# Side-chain choices in an antibody Fv against a Bacillota protein

The target was a protein from Bacillota containing an RNA polymerase alpha subunit C-terminal domain. The site ran along a helix and extended onto neighbouring strands, part of a second helix and a short loop.

Target sequence, possibly one domain of the protein: METFYKPLTPAFRSDITAGIHKNMTELNACQPNALVNIQKIGLIQLEKLINALPDGYPIPLERRSGE

Starting Fv: VH: EVQLVESGGGLVQPGGSLRLSCAASGFEFKVSRMNWVRQAPGKGLEWVGEILRSFDKVTTHYAESVKGRFTISRDDSKNSLYLQMNSLKTEDTAVYYCARMASDAAIALFFRFQTSPWGQGTTVTVSS VL: DIVMTQTPLSLSVTPGQPASISCKSSQSLLEEYGDNNLNWVLQKPGQSPQRLIYEVSIRDSGVPDRFSGSGSGTDFTLKISRVEAEDVGVYYCMQSYDLTTFGQGTKLEIK

Folding the sequences together gives this model.
């Protein structure tokens, strides 16, 4: 498995944020339980991190296989 | 249900102005990159421009053919996208679509995949 | 701007037969981590465009498995293994590597 780096452009940050909000919306529709709540907390922290990183920050990505 | 509905099209003379609206529902509009795409009669699709919010900044990009004449804006509190068209030319005659067009699926594989909806279009005719 | 060139521009196919559409970009769409940022859009007669395939080969939800995409870098192909009447329309390739541009479109008709 290889790690590659994608710069955090405004478009890329926006795409990540849209994915986070989509997942949050779906979690909000689930019946609450400890696993759902842990996932929500994780997404909130991920969005805070992504928004705090400067434009161009190298985001590590793993090579996608067979997708 | 995901919907995009354009409005504001009509007949306008060359040199005139027109403002298009796009009402969005059923998806996370305020964090979505939004686009305008047009299609002249009997012709293919032409990208007009995009607008996105990256945290606290709004960024727009335009096709060269409309730069300086068209302005894209959004009102996230109303889930609405706008296209202000000034100094219209006959070659701007087209059906105008608003759309969300995903460009990179890499990060979406770790989060829920985003839909790529298109509206039904609104017709702009620029003619004397 | 990245120019997207489609061939053929028109295609007439007997139902049940395969079809193939080529899309070439004026510069490589391949990013370091392997993505090509290449999509296929279908506009059926009288309808709005709709995404068919994203990231070269991934079918959108509800798209039949007779549609397949392939390619990398500058050369991409959309294939329909067995054309059906509902497949008629105009197929566009679309790059989102640097802004967005469409190919000219390929009109698919039933012979």
């Amino acid at each position: 498995m290889e790690t590659f780096y994608k710069p955090l452009t405004p478009a890329f940050r926006s795409d990540i944020t849209a994915g986070i909000h989509k997942n949050m919306t779906e979690l909000n529709a689930c019946q609450p339980n400890a696993l759902v709540n842990i996932q929500k907390i994780g997404l909130i922290q991920l969005e805070k991190l992504i928004n705090a990183l400067p434009d161009g920050y190298p985001i590590p990505l793993e090579r996608r296989s067979g997708e | 249900e995901v919907q995009l509905v354009e409005s504001g099209g009509g007949l306008v003379q060359p040199g005139g102005s027109l403002r298009l609206s796009c009402a969005a529902s059923g998806f996370e509009f305020k964090v979505s990159r939004m686009n305008w795409v047009r299609q002249a009669p009997g012709k293919g699709l032409e990208w007009v421009g995009e607008i996105l919010r990256s945290f606290d900044k709004v960024t727009t990009h335009y096709a060269e053919s409309v730069k300086g004449r068209f302005t894209i804006s959004r009102d996230d509190s109303k889930n609405s996208l706008y296209l202000q068209m000034n100094s219209l030319k006959t070659e701007d005659t087209a059906v105008y679509y608003c759309a969300r067009m995903a460009s990179d699926a890499a990060i979406a594989l770790f989060f829920r995949f985003q839909t790529s909806p298109w509206g039904q279009g609104t017709t702009v005719t620029v003619s004397s | 701007d990245i120019v997207m060139t489609q061939t053929p521009l028109s295609l007439s196919v007997t139902p049940g037969q395969p079809a193939s559409i080529s899309c070439k970009s004026s510069q490589s769409l391949l990013e370091e981590y392997g993505d090509n940022n290449l999509n296929w859009v279908l506009q059926k007669p009288g309808q709005s465009p709709q995404r068919l395939i994203y990231e070269v080969s991934i079918r959108d939800s509800g798209v039949p498995d007779r549609f397949s995409g392939s390619g990398s870098g500058t050369d991409f192909t959309l294939k329909i293994s067995r054309v059906e009447a509902e497949d008629v329309g105009v197929y566009y390739c679309m790059q989102s590597y640097d802004l967005t541009t469409f190919g000219q479109g390929t009109k698919l008709e039933i012979k």

All structures and binding outcomes here were computed, not measured. Numbering is sequential along each chain, and antibody residues carry a VH or VL label, so any unlabelled residue belongs to the target. A script chose the mutations, and each variant was made from and compared with the best design so far, called the working design.

## CDR-H1 and CDR-H2 along the helix

Trial 1 was VH p.Arg33Ile + VH p.Arg53Gly. VH Arg33 had rested against target Ala11 and Ser14 and formed a salt bridge with Asp15, while VH Arg53 only grazed Ser14. The modelled interface was plausibly less stable afterwards, and no reliable pose emerged. Isoleucine cannot pair with an aspartate's charge, which was a likely cost, although glycine may also have loosened CDR-H2.

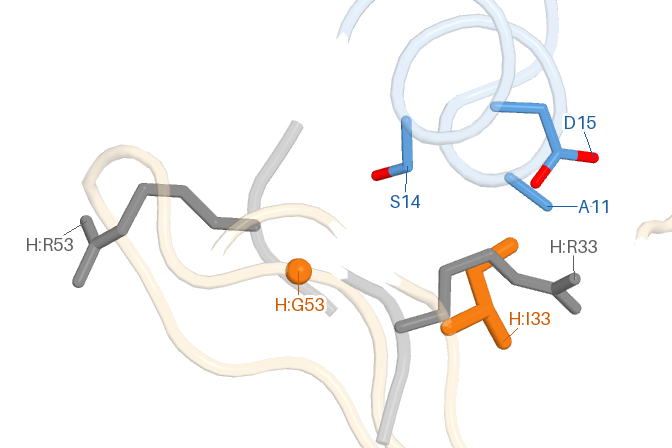
VH p.Arg33Ile + VH p.Arg53Gly, with old side chains in gray, new ones in orange, and target Ala11, Ser14 and Asp15 in blue. Dashes in these pictures mark polar contacts in a single prediction; the text goes by what most predictions agree on, which may be fewer bonds.

Trial 2 combined VH p.Leu52Met + VL p.Glu55Trp. VH Leu52 had covered target Pro10, Ala11 and Ser14, and VL Glu55 just reached Arg64. The variant was predicted to perform worse than the working design, and its placement was uncertain. Flexible methionine may have fitted the helix less snugly than leucine, or the tryptophan may have been too bulky.

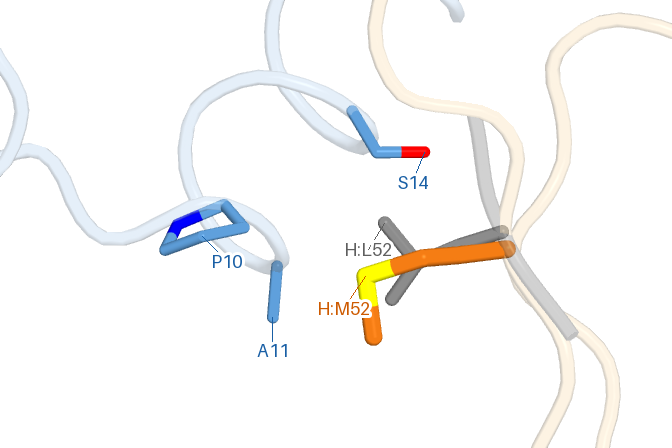
VH p.Leu52Met beside target Pro10, Ala11 and Ser14.

Trial 3, VH p.Arg33Asn + VL p.Asp35Tyr, changed the salt-bridge partners of target Asp15 and Arg64, respectively. Predicted affinity was compromised. The model settled on no dependable pose, but neutralizing two charge pairs at once was a reasonable explanation.

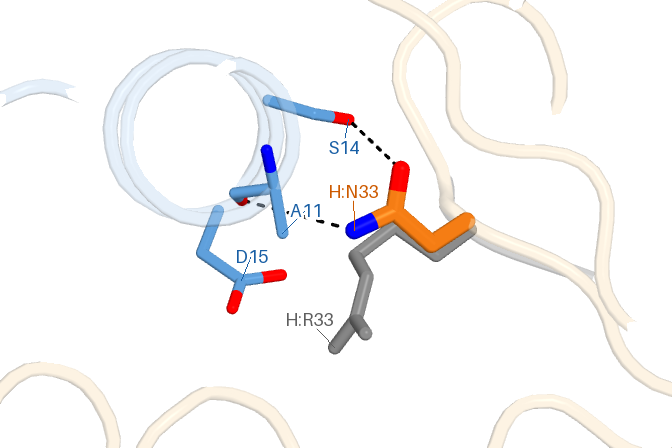
VH p.Arg33Asn near target Ala11, Ser14 and Asp15.

## CDR-H3 near the target's C-terminus

Trial 4 introduced VH p.Ala106Glu + VL p.Ser57Tyr. VH Ala106 had brushed target Leu61 and Arg64, whereas VL Ser57 had no consistent partner. Here the mutations lowered computed binding and left the pose unresolved. Both side chains grew, but their earlier contacts were too sparse to explain the result.

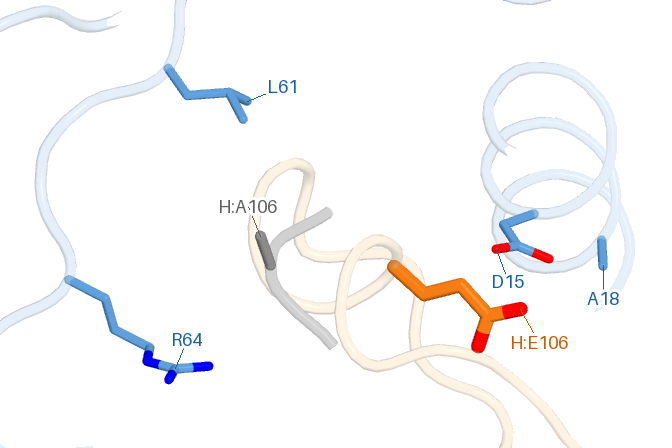
VH p.Ala106Glu overlaid on the earlier pose, with target Asp15, Ala18, Leu61 and Arg64.

Trial 5 was VH p.Arg33Asn + VH p.Leu109Tyr. The arginine had paired with target Asp15, and the leucine had leaned on Arg64. For predicted binding, the combination was harmful. Without a trustworthy pose, the missing salt bridge was again a suspect, and the tyrosine's own effect could not be separated.

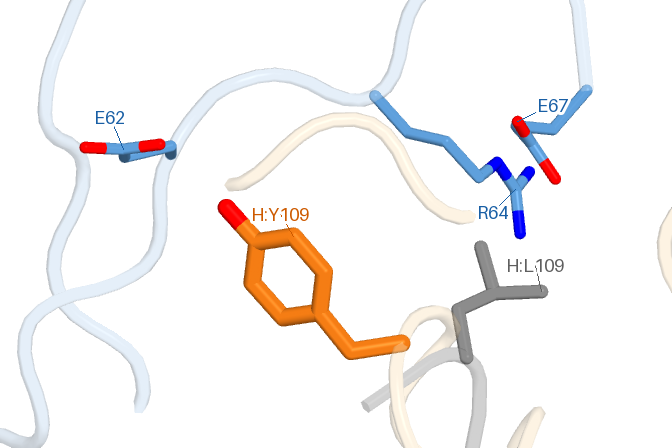
VH p.Leu109Tyr overlaid on the earlier pose, near target Glu62, Arg64 and Glu67.

## The edges of the site

Trial 6 brought together VH p.Glu28Asp + VL p.Glu31Asp + VL p.Ile58Tyr. VH Glu28 had touched target His21 and Lys22 and hydrogen-bonded to Thr25. VL Glu31 had formed a salt bridge with Lys6, and VL Ile58 made no regular contact. The predicted interface was plausibly less stable, with no clear binding geometry. Aspartate keeps glutamate's charge with less reach, which may have mattered at Thr25, though the tyrosine could also have contributed.

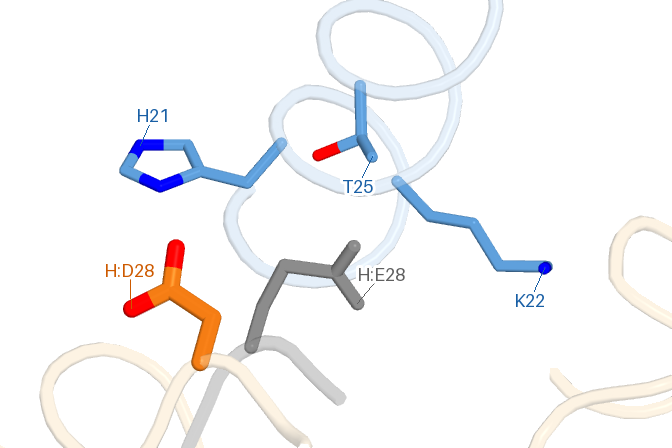
VH p.Glu28Asp alongside target His21, Lys22 and Thr25.

Trial 7 was VH p.Glu28Leu + VH p.Phe55Lys + VL p.Glu31Asp, changing the same two glutamates and a phenylalanine that lay against target Asn51. This variant was predicted to perform on par with the working design and was not kept.

In a shifted pose, VH Leu28 still touched His21 and VL Asp31 still paired with Lys6. VH Lys55 hydrogen-bonded to the Leu53 backbone while lying against the like-charged Arg13. VH Ala102 and VH Ser103 gained contacts with Asp15, but VH Phe111 left Ile20 and Leu46, and VH Arg112 lost its salt bridge to Glu26. Gains and losses probably cancelled.

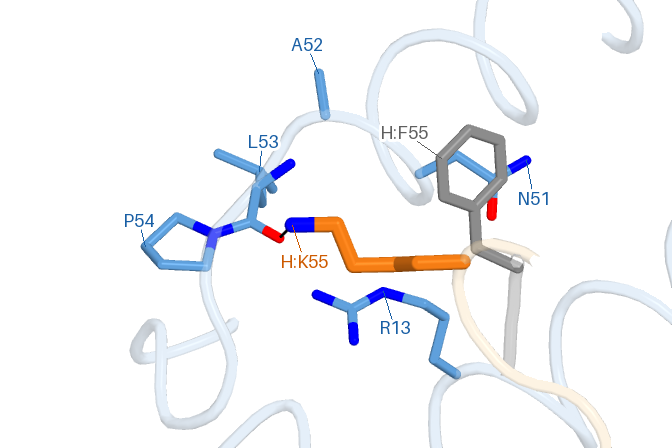
VH p.Phe55Lys among target Arg13, Asn51 and Leu53.

Trial 8 made VH p.Arg53His + VH p.Arg112Tyr + VH p.Phe113Asp. VH Arg112 had paired with target Glu26, while VH Arg53 and VH Phe113 lightly touched Ser14 and Lys22, respectively. Expected affinity was compromised, and the complex could not be modelled reliably. Removing two arginines and adding an acid changed the charge considerably, and may also have disturbed CDR-H3.

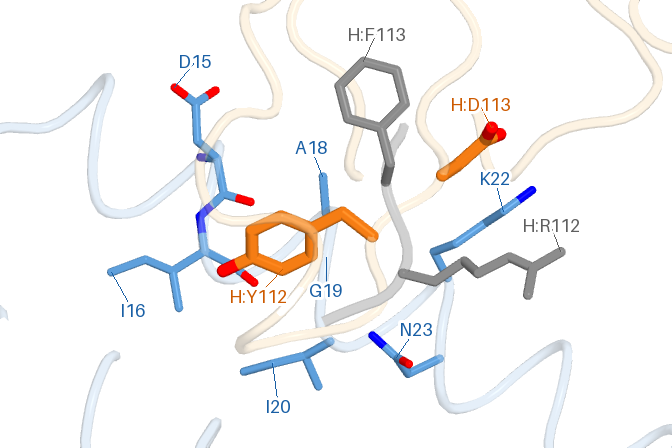
VH p.Arg112Tyr + VH p.Phe113Asp overlaid on the earlier pose, with target residues including Ala18, Gly19 and Lys22.

## The helix face and CDR-H3

Trial 9 was VH p.Val31Ile + VH p.Asp104Ile + VH p.Ile107Val. VH Val31 had sat against target Thr17, Ala18 and His21, VH Asp104 had paired with Lys6, and VH Ile107 had contacted Phe12 and Ile16. Here the mutations lowered predicted binding, and no convincing pose was found. Losing the acid opposite Lys6 was one possible cause, and crowding at the helix was another.

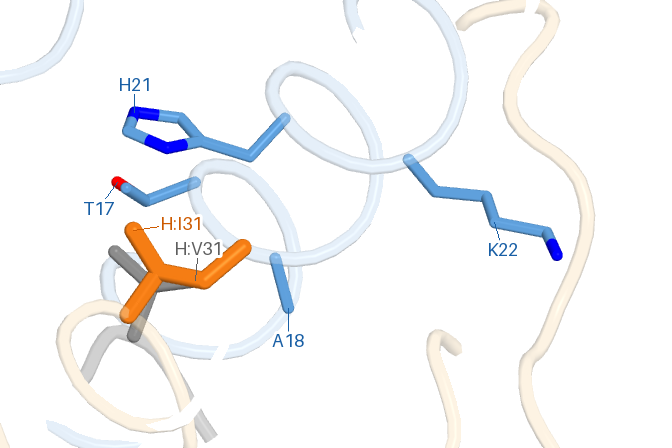
VH p.Val31Ile facing target Thr17, Ala18, His21 and Lys22.

Trial 10 combined VH p.Val31Thr + VH p.Arg33Ser + VH p.Arg112His. The valine had met the helix around target Ala18, and the arginines had paired with Asp15 and Glu26. For modelled binding the set was harmful, and the pose was undetermined. Like every other replacement of VH Arg33, serine removed the charge facing Asp15, a probable contributor. The starting Fv remained the working design.

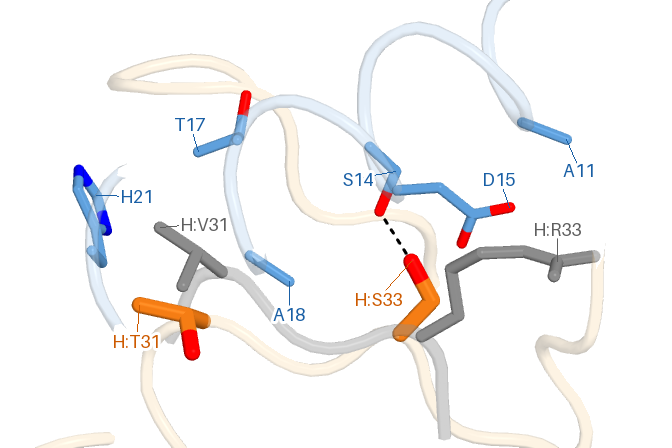
VH p.Val31Thr + VH p.Arg33Ser along target Ala11, Asp15, Ala18 and His21.

Trial 11 was VH p.Ile107Val + VH p.Leu109Ala. The isoleucine had contacted target Phe12 and Ile16, and the leucine had rested on Arg64. The predicted interface was plausibly far more stable, and this became the working design.

VH Val107 kept both partners and added Asp15, while VH Ala109 made no persistent contact. VH Asp104 now lay against Phe12 and Asp15, with a hydrogen bond from its backbone to the latter. The salt bridges from VH Arg112 to Glu26 and VL Glu31 to Lys6 disappeared, as did the contact of VL Tyr33 with Phe4. Smaller side chains may have let CDR-H3 sit closer, although neither mutation was tested alone.

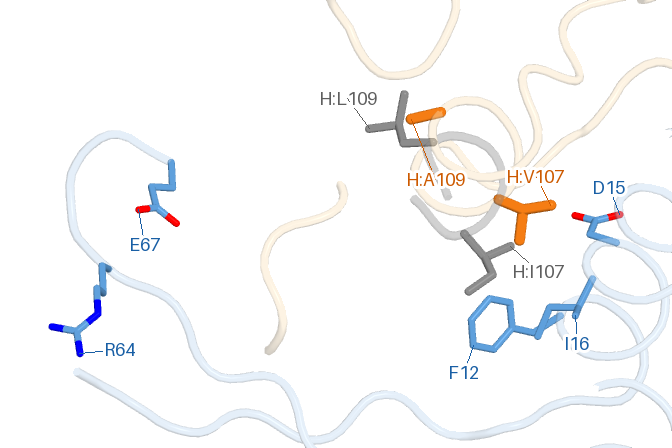
VH p.Ile107Val + VH p.Leu109Ala with target Phe12, Asp15, Ile16 and Arg64.

Trial 12 introduced VH p.Phe55Leu + VH p.Val107Lys + VH p.Phe111Thr. VH Phe55 had touched target Asn51, and VH Val107 had met Phe12, Asp15 and Ile16. VH Phe111 had covered Ile16, Gly19, Ile20, Asn23 and Leu46. The variant was predicted to perform worse than the working design.

The pose moved, and VH Leu55 touched Arg13 as well as Asn51. VH Lys107 found no stable partner, VH Thr111 only skimmed Asp15, and VH Asp104 lost its Lys6 salt bridge, Phe12 contact and hydrogen bond to Asp15. VH Phe110 moved onto Gly19, Ile20 and Leu46, apparently without compensating. This largely hydrophobic surface probably suited neither a charge nor a small polar group.

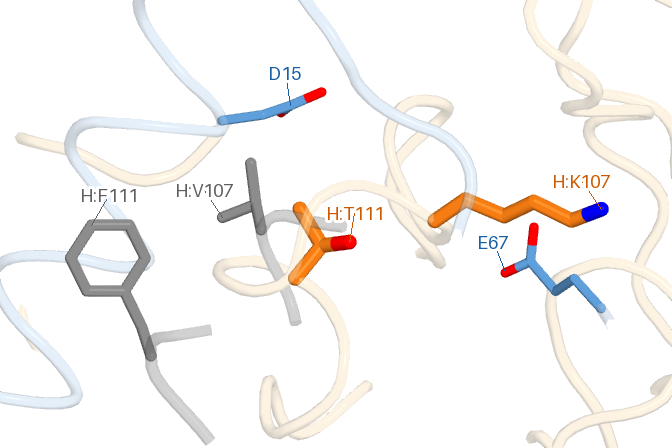
VH p.Phe111Thr + VH p.Val107Lys with target Asp15 and Glu67, the old binder overlaid on the new pose.

Trial 13 was VH p.Ala109Glu + VH p.Phe113Tyr. The alanine had no regular partner, and the phenylalanine by then lay on target Ala18, Gly19 and Lys22. Predicted affinity was improved, and both mutations were carried forward. VH Glu109 also lacked a lasting contact, while VH Tyr113 retained Ala18 and Lys22, so the contacts did not explain the gain.

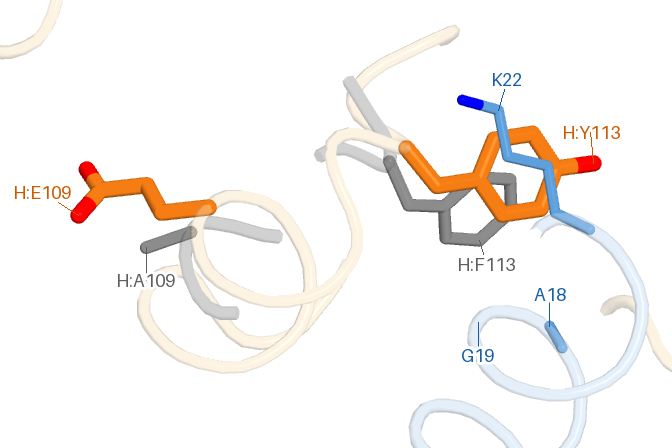
VH p.Ala109Glu + VH p.Phe113Tyr with target Ala18, Gly19 and Lys22.

## The strands and loop facing CDR-L1 and CDR-H2

Trial 14 combined VH p.Ser103His + VL p.Glu32Phe. The serine had only brushed target Asp15, and the glutamate had rested against Phe4. Here the pair lowered computed binding. VH His103 remained marginal at Asp15, VL Phe32 scarcely reached Phe4, and VL Tyr33 lost contact with Leu61. The new ring may have unsettled CDR-L1 instead of stacking on the target.

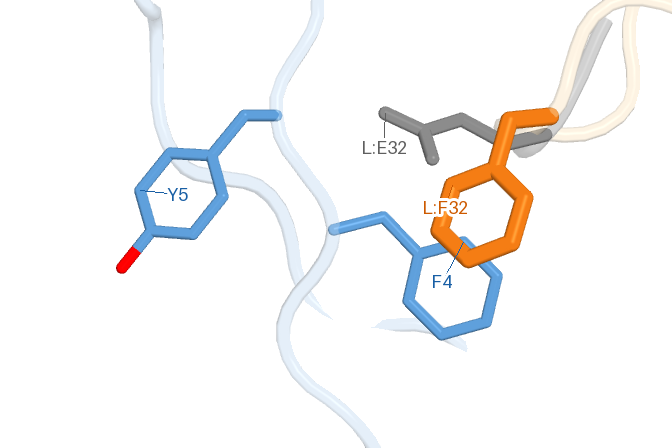
VL p.Glu32Phe near target Phe4 and Tyr5.

Trial 15 was VH p.Phe55Arg + VH p.Arg112Gly + VL p.Glu32Asp. VH Phe55 had contacted target Asn51, the VH Arg112 backbone had hydrogen-bonded to Lys22, and VL Glu32 had touched Phe4. For predicted binding the combination was beneficial, and it became the working design.

VH Arg55 lay against Arg13 and Asn51, hydrogen-bonded to the backbones of Asn51 and Leu53, and formed a salt bridge with target Asp55. VH Gly112 and VL Asp32 made only glancing contacts. VH Phe111 regained Leu46 and VL Tyr33 regained Phe4, while VH Tyr113 left Ala18 and Lys22. VH Asp104 lost its hydrogen bond to Asp15 and sat near that like charge. Arginine can donate several hydrogen bonds at once, and its new network plausibly outweighed repulsion from Arg13, though the other mutations may have helped.

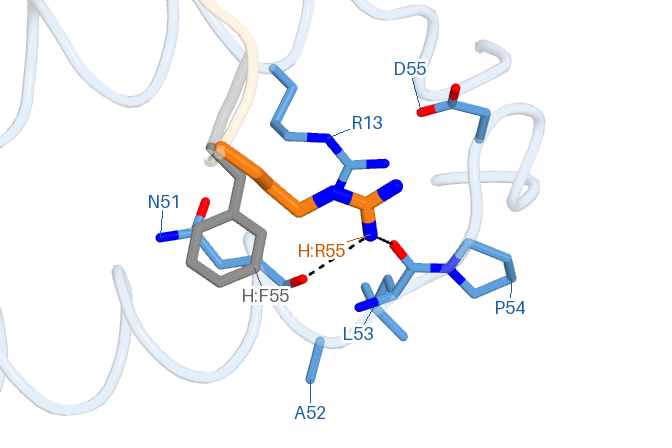
VH p.Phe55Arg among target Arg13, Asn51, Leu53 and Asp55.

Trial 16 made VH p.Arg55Asp + VL p.Asp35Gln. The arginine had held the network just described, and VL Asp35 now bridged to target Lys6 and Arg63. The modelled interface was plausibly less stable, so neither mutation was kept.

VH Asp55 had no consistent contact, and VL Gln35 only grazed Lys6 and Arg63. VH Arg33 slipped off Ala11 and Ser14, VH Glu28 switched its hydrogen bond from Thr25 to His21, and VH Arg53 moved against the like-charged Arg13. Losing complementary charge in two regions was the likely cause.

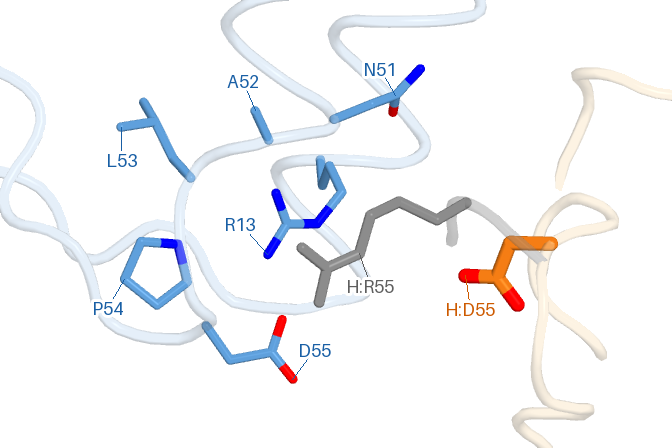
VH p.Arg55Asp with target Arg13, Asn51, Leu53 and Asp55.

## The whole interface

The best design came from trial 15 and was predicted to bind far better than the start, with a confidently modelled interface. It carried VH p.Phe55Arg + VH p.Ile107Val + VH p.Leu109Glu + VH p.Arg112Gly + VH p.Phe113Tyr + VL p.Glu32Asp.

Final Fv: VH: EVQLVESGGGLVQPGGSLRLSCAASGFEFKVSRMNWVRQAPGKGLEWVGEILRSRDKVTTHYAESVKGRFTISRDDSKNSLYLQMNSLKTEDTAVYYCARMASDAAVAEFFGYQTSPWGQGTTVTVSS VL: DIVMTQTPLSLSVTPGQPASISCKSSQSLLEDYGDNNLNWVLQKPGQSPQRLIYEVSIRDSGVPDRFSGSGSGTDFTLKISRVEAEDVGVYYCMQSYDLTTFGQGTKLEIK

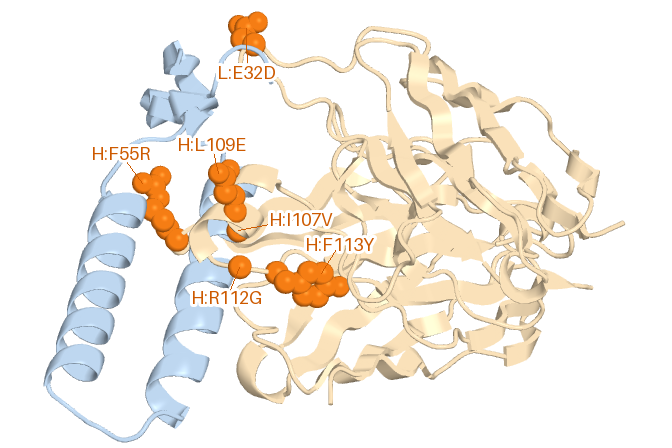
The whole final complex, with the target pale blue, the binder pale orange and side chains that differ from the start as orange spheres.

The predictions favored a hydrophobic centre, with compact VH Val107 against target Phe12 and Ile16 and aromatic VH Phe111 across Ile16, Ile20 and Leu46. Aliphatic VH Val31 and VH Leu52 lined the helix, and the ring of VL Tyr33 covered the strands around Phe4 and Leu61.

Around that centre, they favored matched charges: VH Arg33 opposite target Asp15, VH Arg55 at the loop carrying target Asp55, VH Asp104 opposite Lys6, and VL Asp35 with both Lys6 and Arg63. VH Glu28 and VH Ser54 added hydrogen bonds to Thr25 and Arg13. Not every salt bridge was needed, since the best design did without those from VH Arg112 and VL Glu31.

Because mutations always came in groups, the cautions remained inferences. The predictions argued against removing VH Arg33, neutralizing VH Asp104 or VL Asp35, placing an acid at VH position 55, or putting polar side chains at VH positions 107 and 111. Every variant that added an aromatic ring to VL was also predicted to bind less well.